Variants of a helical minibinder against an archaeal UPF0175 family protein

The starting design is a 72-residue minibinder whose three helices all touch its target, a UPF0175 family protein from Archaea.

Target sequence: METITIDLPKELIHVFKIRQKDLSKAVRESLAVELYRDGKISLGKAAEIAKMSKWEIFELLAAKKVPLQYYPEDLEQDIETLKKVLK

Starting design: PTALQEMLIDIKGRVLVNAQYAPDAESEEHKEIRRKVRAVNKEFEKGTMTEEEVVEAYREVAALIEELLALQ

Predicted complex (target, then binder):
Amino acid sequence: METITIDLPKELIHVFKIRQKDLSKAVRESLAVELYRDGKISLGKAAEIAKMSKWEIFELLAAKKVPLQYYPEDLEQDIETLKKVLK
Amino acid sequence: PTALQEMLIDIKGRVLVNAQYAPDAESEEHKEIRRKVRAVNKEFEKGTMTEEEVVEAYREVAALIEELLALQ
């Protein structure tokens, strides 16, 4: 992946309550979540940008109460999918 | 990961987020659902599940989805 370099205020270390070496990770995670929330990227792309597994992204979304587009019919579809695997 | 494993990853993640986003997410019923799906994920991440264990994980996730539907 091609990258760019940007300057950020050092005060972000205090806002995130992290060590400076961890700032890139914190910014990536925050950006990935916000782009996902805004509908600009898929869940898979958010995981790629954040350098997280899909489960880690789900945990992060749950912690931040970021909604998935997930209706009752989607739960029913998930049950049918799992029943097919079990047969 | 296989196609079936990717499907399990996606479905258990959706259970986690749905149980957290529910209006009564702090109820003991939703907390228990989250605990259980996290336990399923912890076993899955070990990478040592047999085929039989994967089938049992699917059964557990299906039961959790039915619990979520009943709470809605």
């Amino acid at each position: 992946m091609e990258t760019i370099t940007i300057d950020l205020p050092k005060e972000l270390i205090h806002v995130f309550k992290i060590r400076q070496k961890d700032l890139s990770k914190a910014v990536r995670e925050s950006l990935a979540v916000e782009l996902y929330r805004d509908g600009k990227i898929s869940l898979g792309k958010a995981a790629e940008i954040a350098k997280m597994s899909k489960w880690e992204i789900f945990e992060l979304l749950a912690a931040k109460k970021v909604p998935l587009q997930y209706y009752p019919e989607d739960l029913e579809q998930d049950i049918e999918t799992l029943k097919k695997v079990l047969k | 990961p296989t196609a079936l494993q990717e499907m399990l990853i996606d479905i258990k993640g959706r259970v986690l987020v749905n149980a957290q986003y529910a209006p009564d997410a702090e109820s003991e019923e939703h907390k228990e659902i989250r605990r259980k799906v996290r336990a399923v994920n912890k076993e899955f991440e070990k990478g040592t599940m047999t085929e039989e264990e994967v089938v049992e994980a699917y059964r557990e996730v299906a039961a959790l989805i039915e619990e979520l539907l009943a709470l809605q």

Helix 1 supplies much of the interface, lying across target Trp55 and Phe58 and the loop that carries Pro67, Leu68 and Tyr70. Helix 2 also leans on target Trp55, while helix 3 follows a hydrophobic stripe formed by target Leu75, Ile79, Leu82 and Leu86. All structures and outcomes here come from computational prediction and assessment of the interface, not from measurement. Substitutions are always in the binder, and each mutant is built on and compared with the best design so far.

1. Tyr21Thr gives a far better predicted binder. The tyrosine, on helix 1, rested against target Pro67; threonine keeps that contact and adds Lys65, and binder Leu69 picks up target Pro72. A compact side chain probably lets the helix settle more comfortably against this loop. Thr21 is carried forward.

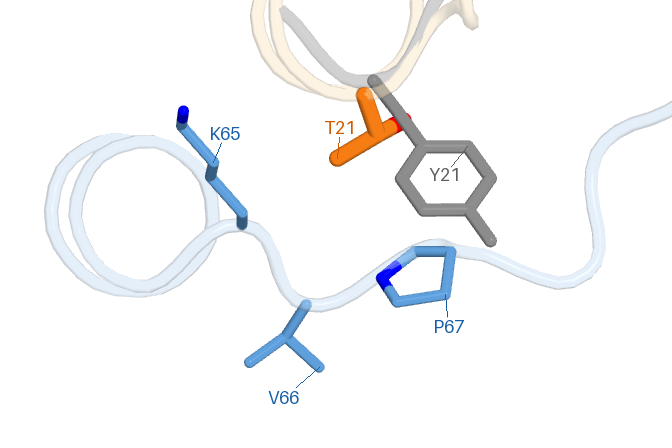
Tyr21Thr beside target Lys65, Val66 and Pro67, with the old side chain gray, the new one orange and target residues blue. Here and below, any dashes link polar atoms that lie close in one sampled model; the text follows the consensus of the predictions, so the two can differ.

2. Met7Ile/Gly13Leu/Val55Trp comes out far behind in the prediction. On helix 1, Met7 lay against target Thr81 and Val85, and Gly13 grazed Trp55 and Phe58; on helix 3, Val55 met target Leu86. The mutant cannot be placed reliably on the target. A leucine crowding the aromatic rings is a plausible cause, but any of the substitutions could contribute.

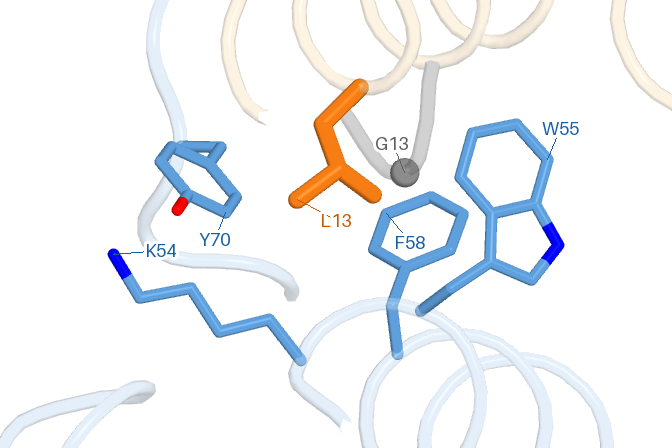
Gly13Leu with target Lys54, Trp55, Phe58 and Tyr70.

3. With Gln72Leu, predicted binding is reduced. The binder's last residue only brushed target Pro72 and Leu75, and leucine finds no lasting partner. Binder Asn18, Tyr58 and Val61 also lose touch with target Tyr70, Val85 and Leu82, respectively, suggesting a shift that extends well beyond the terminus.

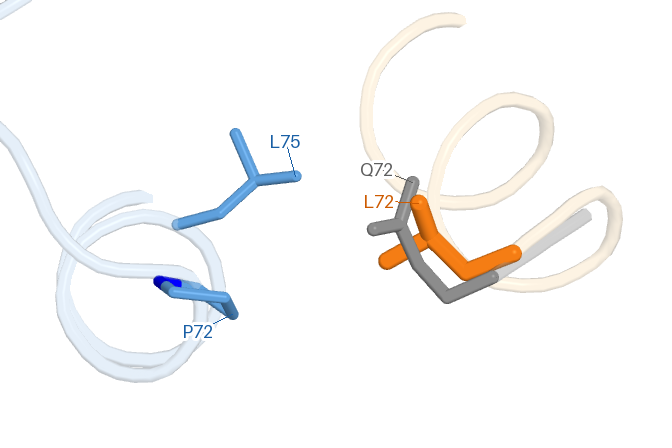
Gln72Leu with target Pro72 and Leu75.

4. Ile11Leu is predicted to be very harmful. Either isomer on helix 1 contacts target Asp78 and Leu82, so the local partners do not explain the drop. Elsewhere, binder Asn18, Val55 and Ile65 part from target Tyr70, Leu86 and Asp78, respectively. Isoleucine's branching may help set how helices 1 and 3 sit on the target.

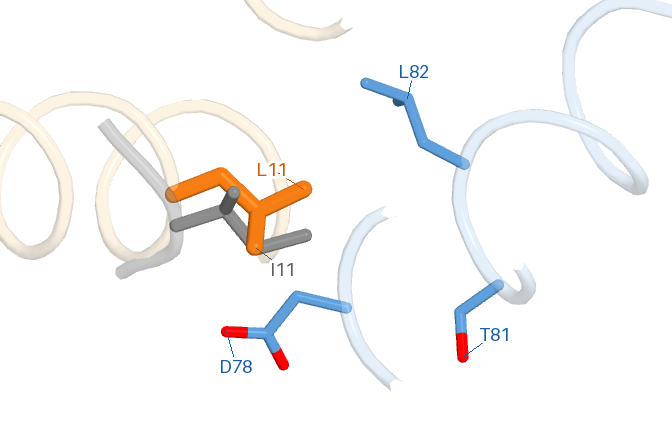
Ile11Leu near target Asp78, Thr81 and Leu82.

5. Lys12Glu/Arg14Pro/Ala62Arg is a much poorer predicted binder, with no dependable bound arrangement. Binder Lys12 lay on target Trp55, and binder Ala62 on target Leu82. Binder Arg14 spanned target Phe58, Leu68 and Tyr70 and formed a salt bridge with Asp78. Proline cannot make that bridge and probably distorts helix 1, though the charge reversal and the added bulk on helix 3 may also matter.

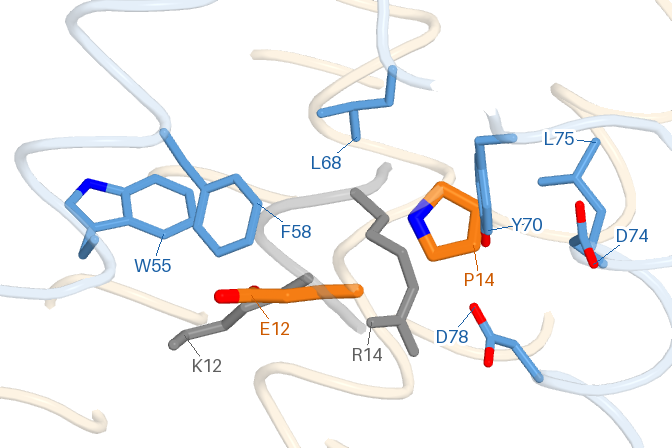
Arg14Pro and Lys12Glu laid onto the earlier design's pose, near target Trp55, Phe58, Leu68, Tyr70 and Asp78.

6. Asn18Met comes out behind in the prediction. Asparagine on helix 1 sat against target Tyr70, whereas methionine only skims Leu68. Binder Arg38 gains target Trp55, but binder Ile11 loses Asp78 and Leu82, and binder Tyr58 loses Leu86. In this background, the longer side chain seems to find no good seat.

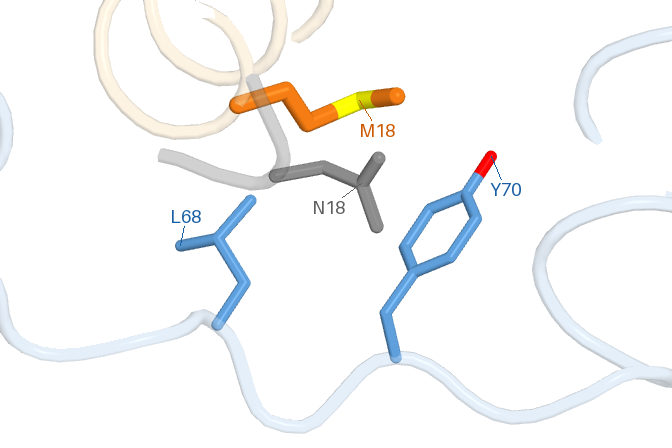
Asn18Met beside target Leu68 and Tyr70.

7. Ile11His/Val37Phe/Leu69Ala sharply reduces predicted binding. Each helix is affected: Ile11 touched target Asp78 and Leu82, Val37 touched Trp55, and Leu69 touched Pro72, Leu75 and Glu76. The modelled complex is too uncertain to read new contacts from. Added polarity, crowding and lost hydrophobic surface are all possible causes that this mutant cannot separate.

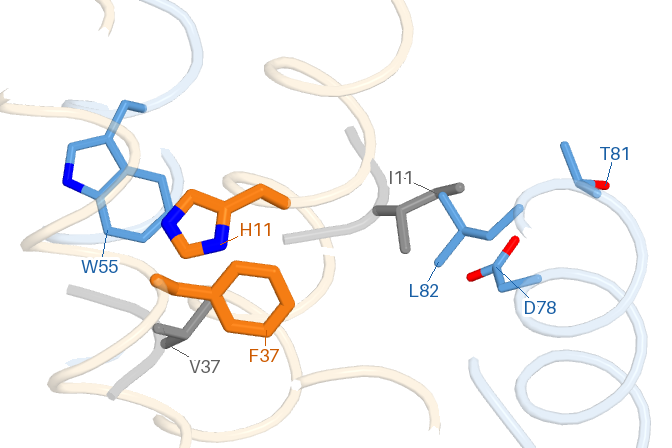
Ile11His and Val37Phe superimposed on the earlier design's pose, with target Trp55, Asp78, Thr81 and Leu82.

8. With Asn18Met/Val55Lys/Tyr58Leu, predicted binding is improved. Met18 now reaches target Tyr70 and Leu75. On helix 3, Lys55 keeps target Leu86, presumably through its aliphatic stem, and Leu58 holds Leu82 and Leu86 while giving up Val85. Target Leu82 trades binder Val61 and Ala62 for Met7, and binder Arg59 gains a hydrogen bond to the backbone of target Leu86. Since Asn18Met alone was unfavorable, its effect may depend on repacking around helix 3, or the other substitutions may outweigh it. All three are carried forward.

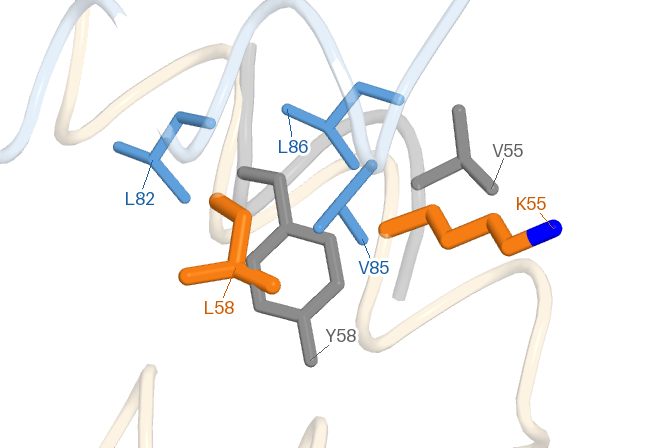
Tyr58Leu and Val55Lys with target Leu82, Val85 and Leu86.

9. Arg59Glu leaves predicted binding essentially unchanged. Glutamate on helix 3 still touches target Leu86 but loses the hydrogen bond to its backbone. Neither that bond nor the positive charge appears important. The best design so far keeps Arg59.

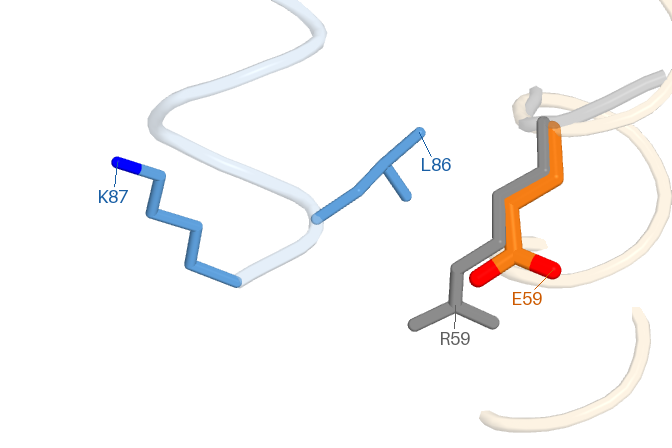
Arg59Glu near target Leu86 and Lys87.

10. Met18Leu is predicted to be harmless, though no help. Leucine contacts target Leu68 in place of Tyr70 and Leu75, apparently exchanging one hydrophobic patch for another of similar worth. Met18 stays.

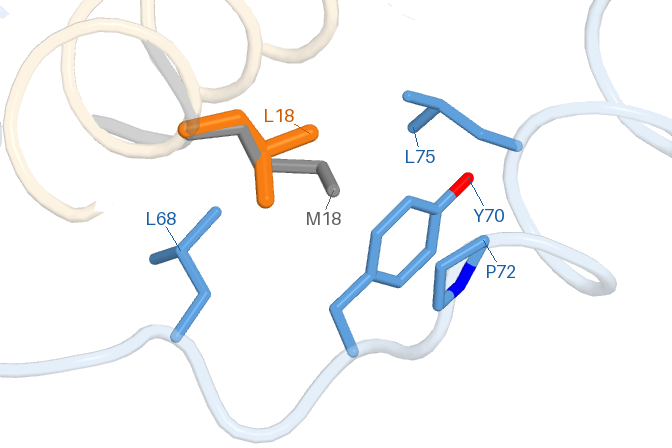
Met18Leu among target Leu68, Tyr70, Pro72 and Leu75.

11. Thr21Gln makes a poorer predicted binder. Glutamine forms a hydrogen bond to the backbone of target Val66 but gives up threonine's packing against Lys65 and Pro67. Together with the original tyrosine, this suggests that the loop prefers a short, close-fitting side chain, even over a longer one offering a hydrogen bond.

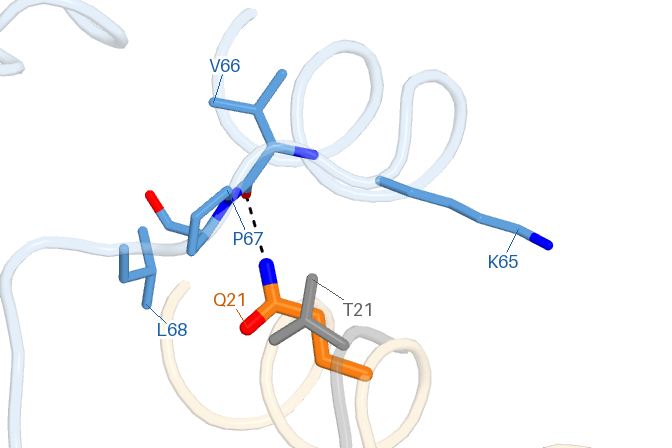
Thr21Gln beside target Lys65, Val66, Pro67 and Leu68.

12. Leu16Arg/Met18Tyr/Lys55Glu falls behind in the prediction. Arg16 on helix 1 keeps target Trp55 and Glu59, forming a salt bridge with the latter, but loses target Ala62. Tyr18 adds target Tyr71 to methionine's partners, Glu55 retains target Leu86, and further contacts appear elsewhere. The contacts alone do not explain the setback; the cost of partly burying a charge where leucine sat is one possibility.

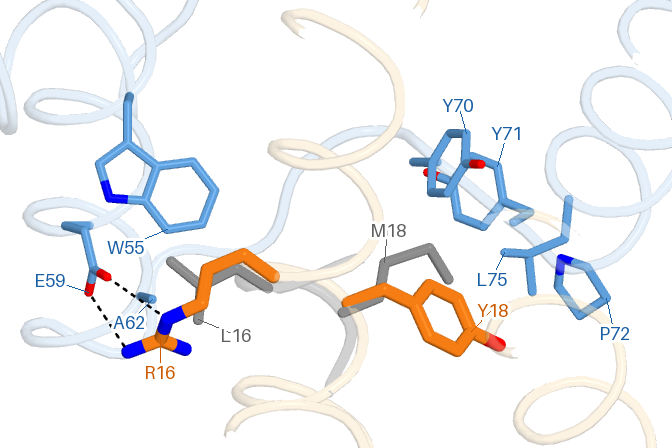
Leu16Arg and Met18Tyr with target Trp55, Glu59, Ala62, Tyr70, Tyr71 and Leu75.

13. Ile65Gly comes out ahead in the prediction. Isoleucine on helix 3 pressed against target Leu75 and Ile79, which glycine scarcely reaches. However, binder Ile11 now meets target Leu75, Met18 meets Pro72, and Val37 meets Trp55, while binder Met7 and Arg59 lose their packing with target Val85 and Leu86. Glycine usually costs helix stability, but removing the bulk may let the other helices seat better. Gly65 is carried forward.

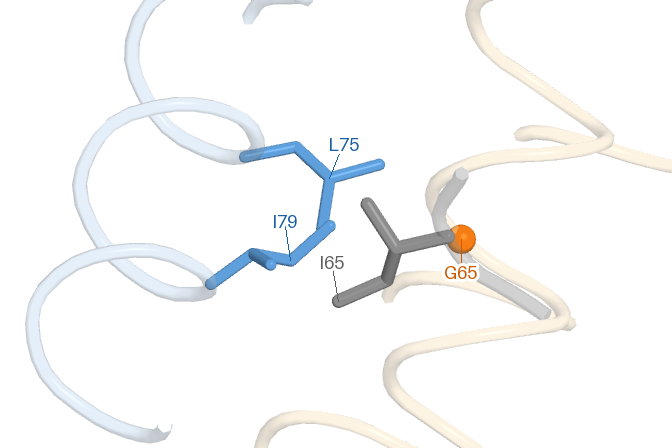
Ile65Gly facing target Leu75 and Ile79.

14. Arg59Thr comes out about level in the prediction. Threonine drops the hydrogen bond to the backbone of target Leu86 and makes only glancing contact there. As with glutamate, the bond seems dispensable, and the substitution is not kept.

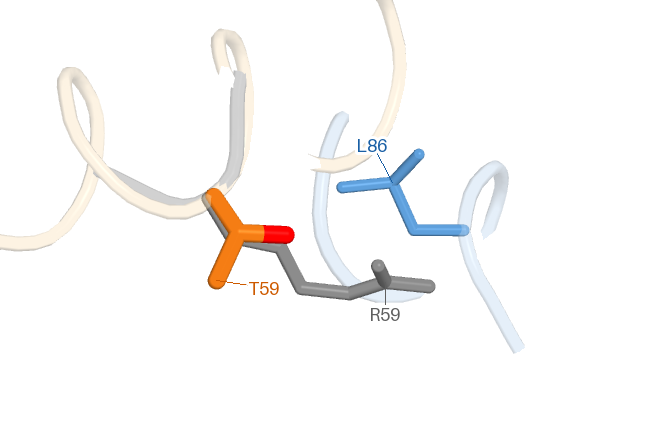
Arg59Thr near target Leu86.

15. With Arg59Val, predicted binding is again about the same. Valine cannot make arginine's hydrogen bond and hardly reaches target Leu86. Acidic, polar and hydrophobic replacements all behave alike, as one would expect at the edge of an interface. Arg59 remains.

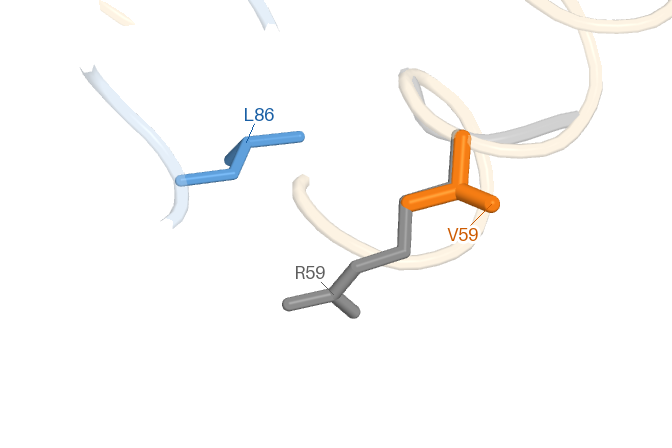
Arg59Val near target Leu86.

16. Val17Leu is predicted to be harmful. Valine on helix 1 nestles among target Phe58, Leu61 and Leu68. Leucine keeps these and adds target Ala62, which binder Leu16 then loses. Although other contacts appear, including binder Met18 with target Tyr71, the larger side chain may overfill a site that valine already fits.

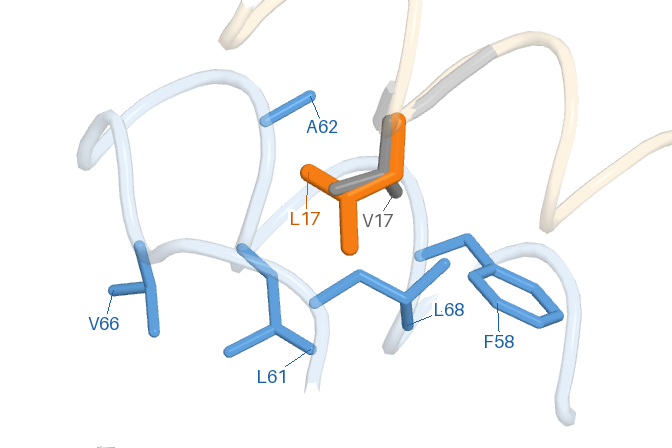
Val17Leu among target Phe58, Leu61, Ala62, Val66 and Leu68.

The best design overall is mutant 13, which carries Asn18Met/Tyr21Thr/Val55Lys/Tyr58Leu/Ile65Gly. It is a far better predicted binder than the start, and its interface is modelled with confidence.

Final design: PTALQEMLIDIKGRVLVMAQTAPDAESEEHKEIRRKVRAVNKEFEKGTMTEEEVKEALREVAALGEELLALQ

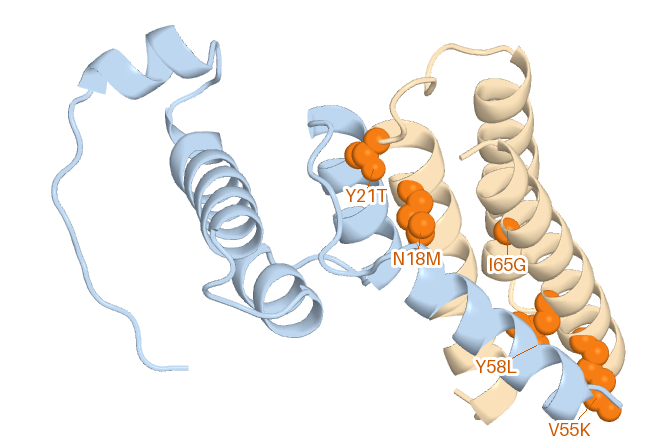
The whole final complex, with the target pale blue, the binder pale orange and side chains that differ from the start as orange spheres.

Against this target, the predictions favor a closely fitted helix 1. Binder Arg14 lies across target Phe58, Leu68 and Tyr70 and pairs with Asp78, while binder Leu16 sits by target Trp55, although neither was varied alone. Single substitutions favor the beta-branched Ile11 and Val17 over leucine, and the compact Thr21 against the target loop. Binder position 18 accepts methionine or leucine once Lys55 and Leu58 are present. Binder Asp10, Arg38 and Glu66 add salt bridges to target Lys54, Glu59 and Lys83, whose worth is untested.

On helix 3, the favored design lays Leu58 and Leu69 along the target's hydrophobic stripe and leaves room at position 65, where glycine outperforms isoleucine; position 59 tolerates varied chemistry. The predictions argue against longer side chains at binder positions 17 and 21 and leucine at 72. Less certainly, because they came in combinations, they also disfavor bulk at 13, proline at 14 and charge at 16. Throughout, how the helices sit together appears to matter more than any added contact.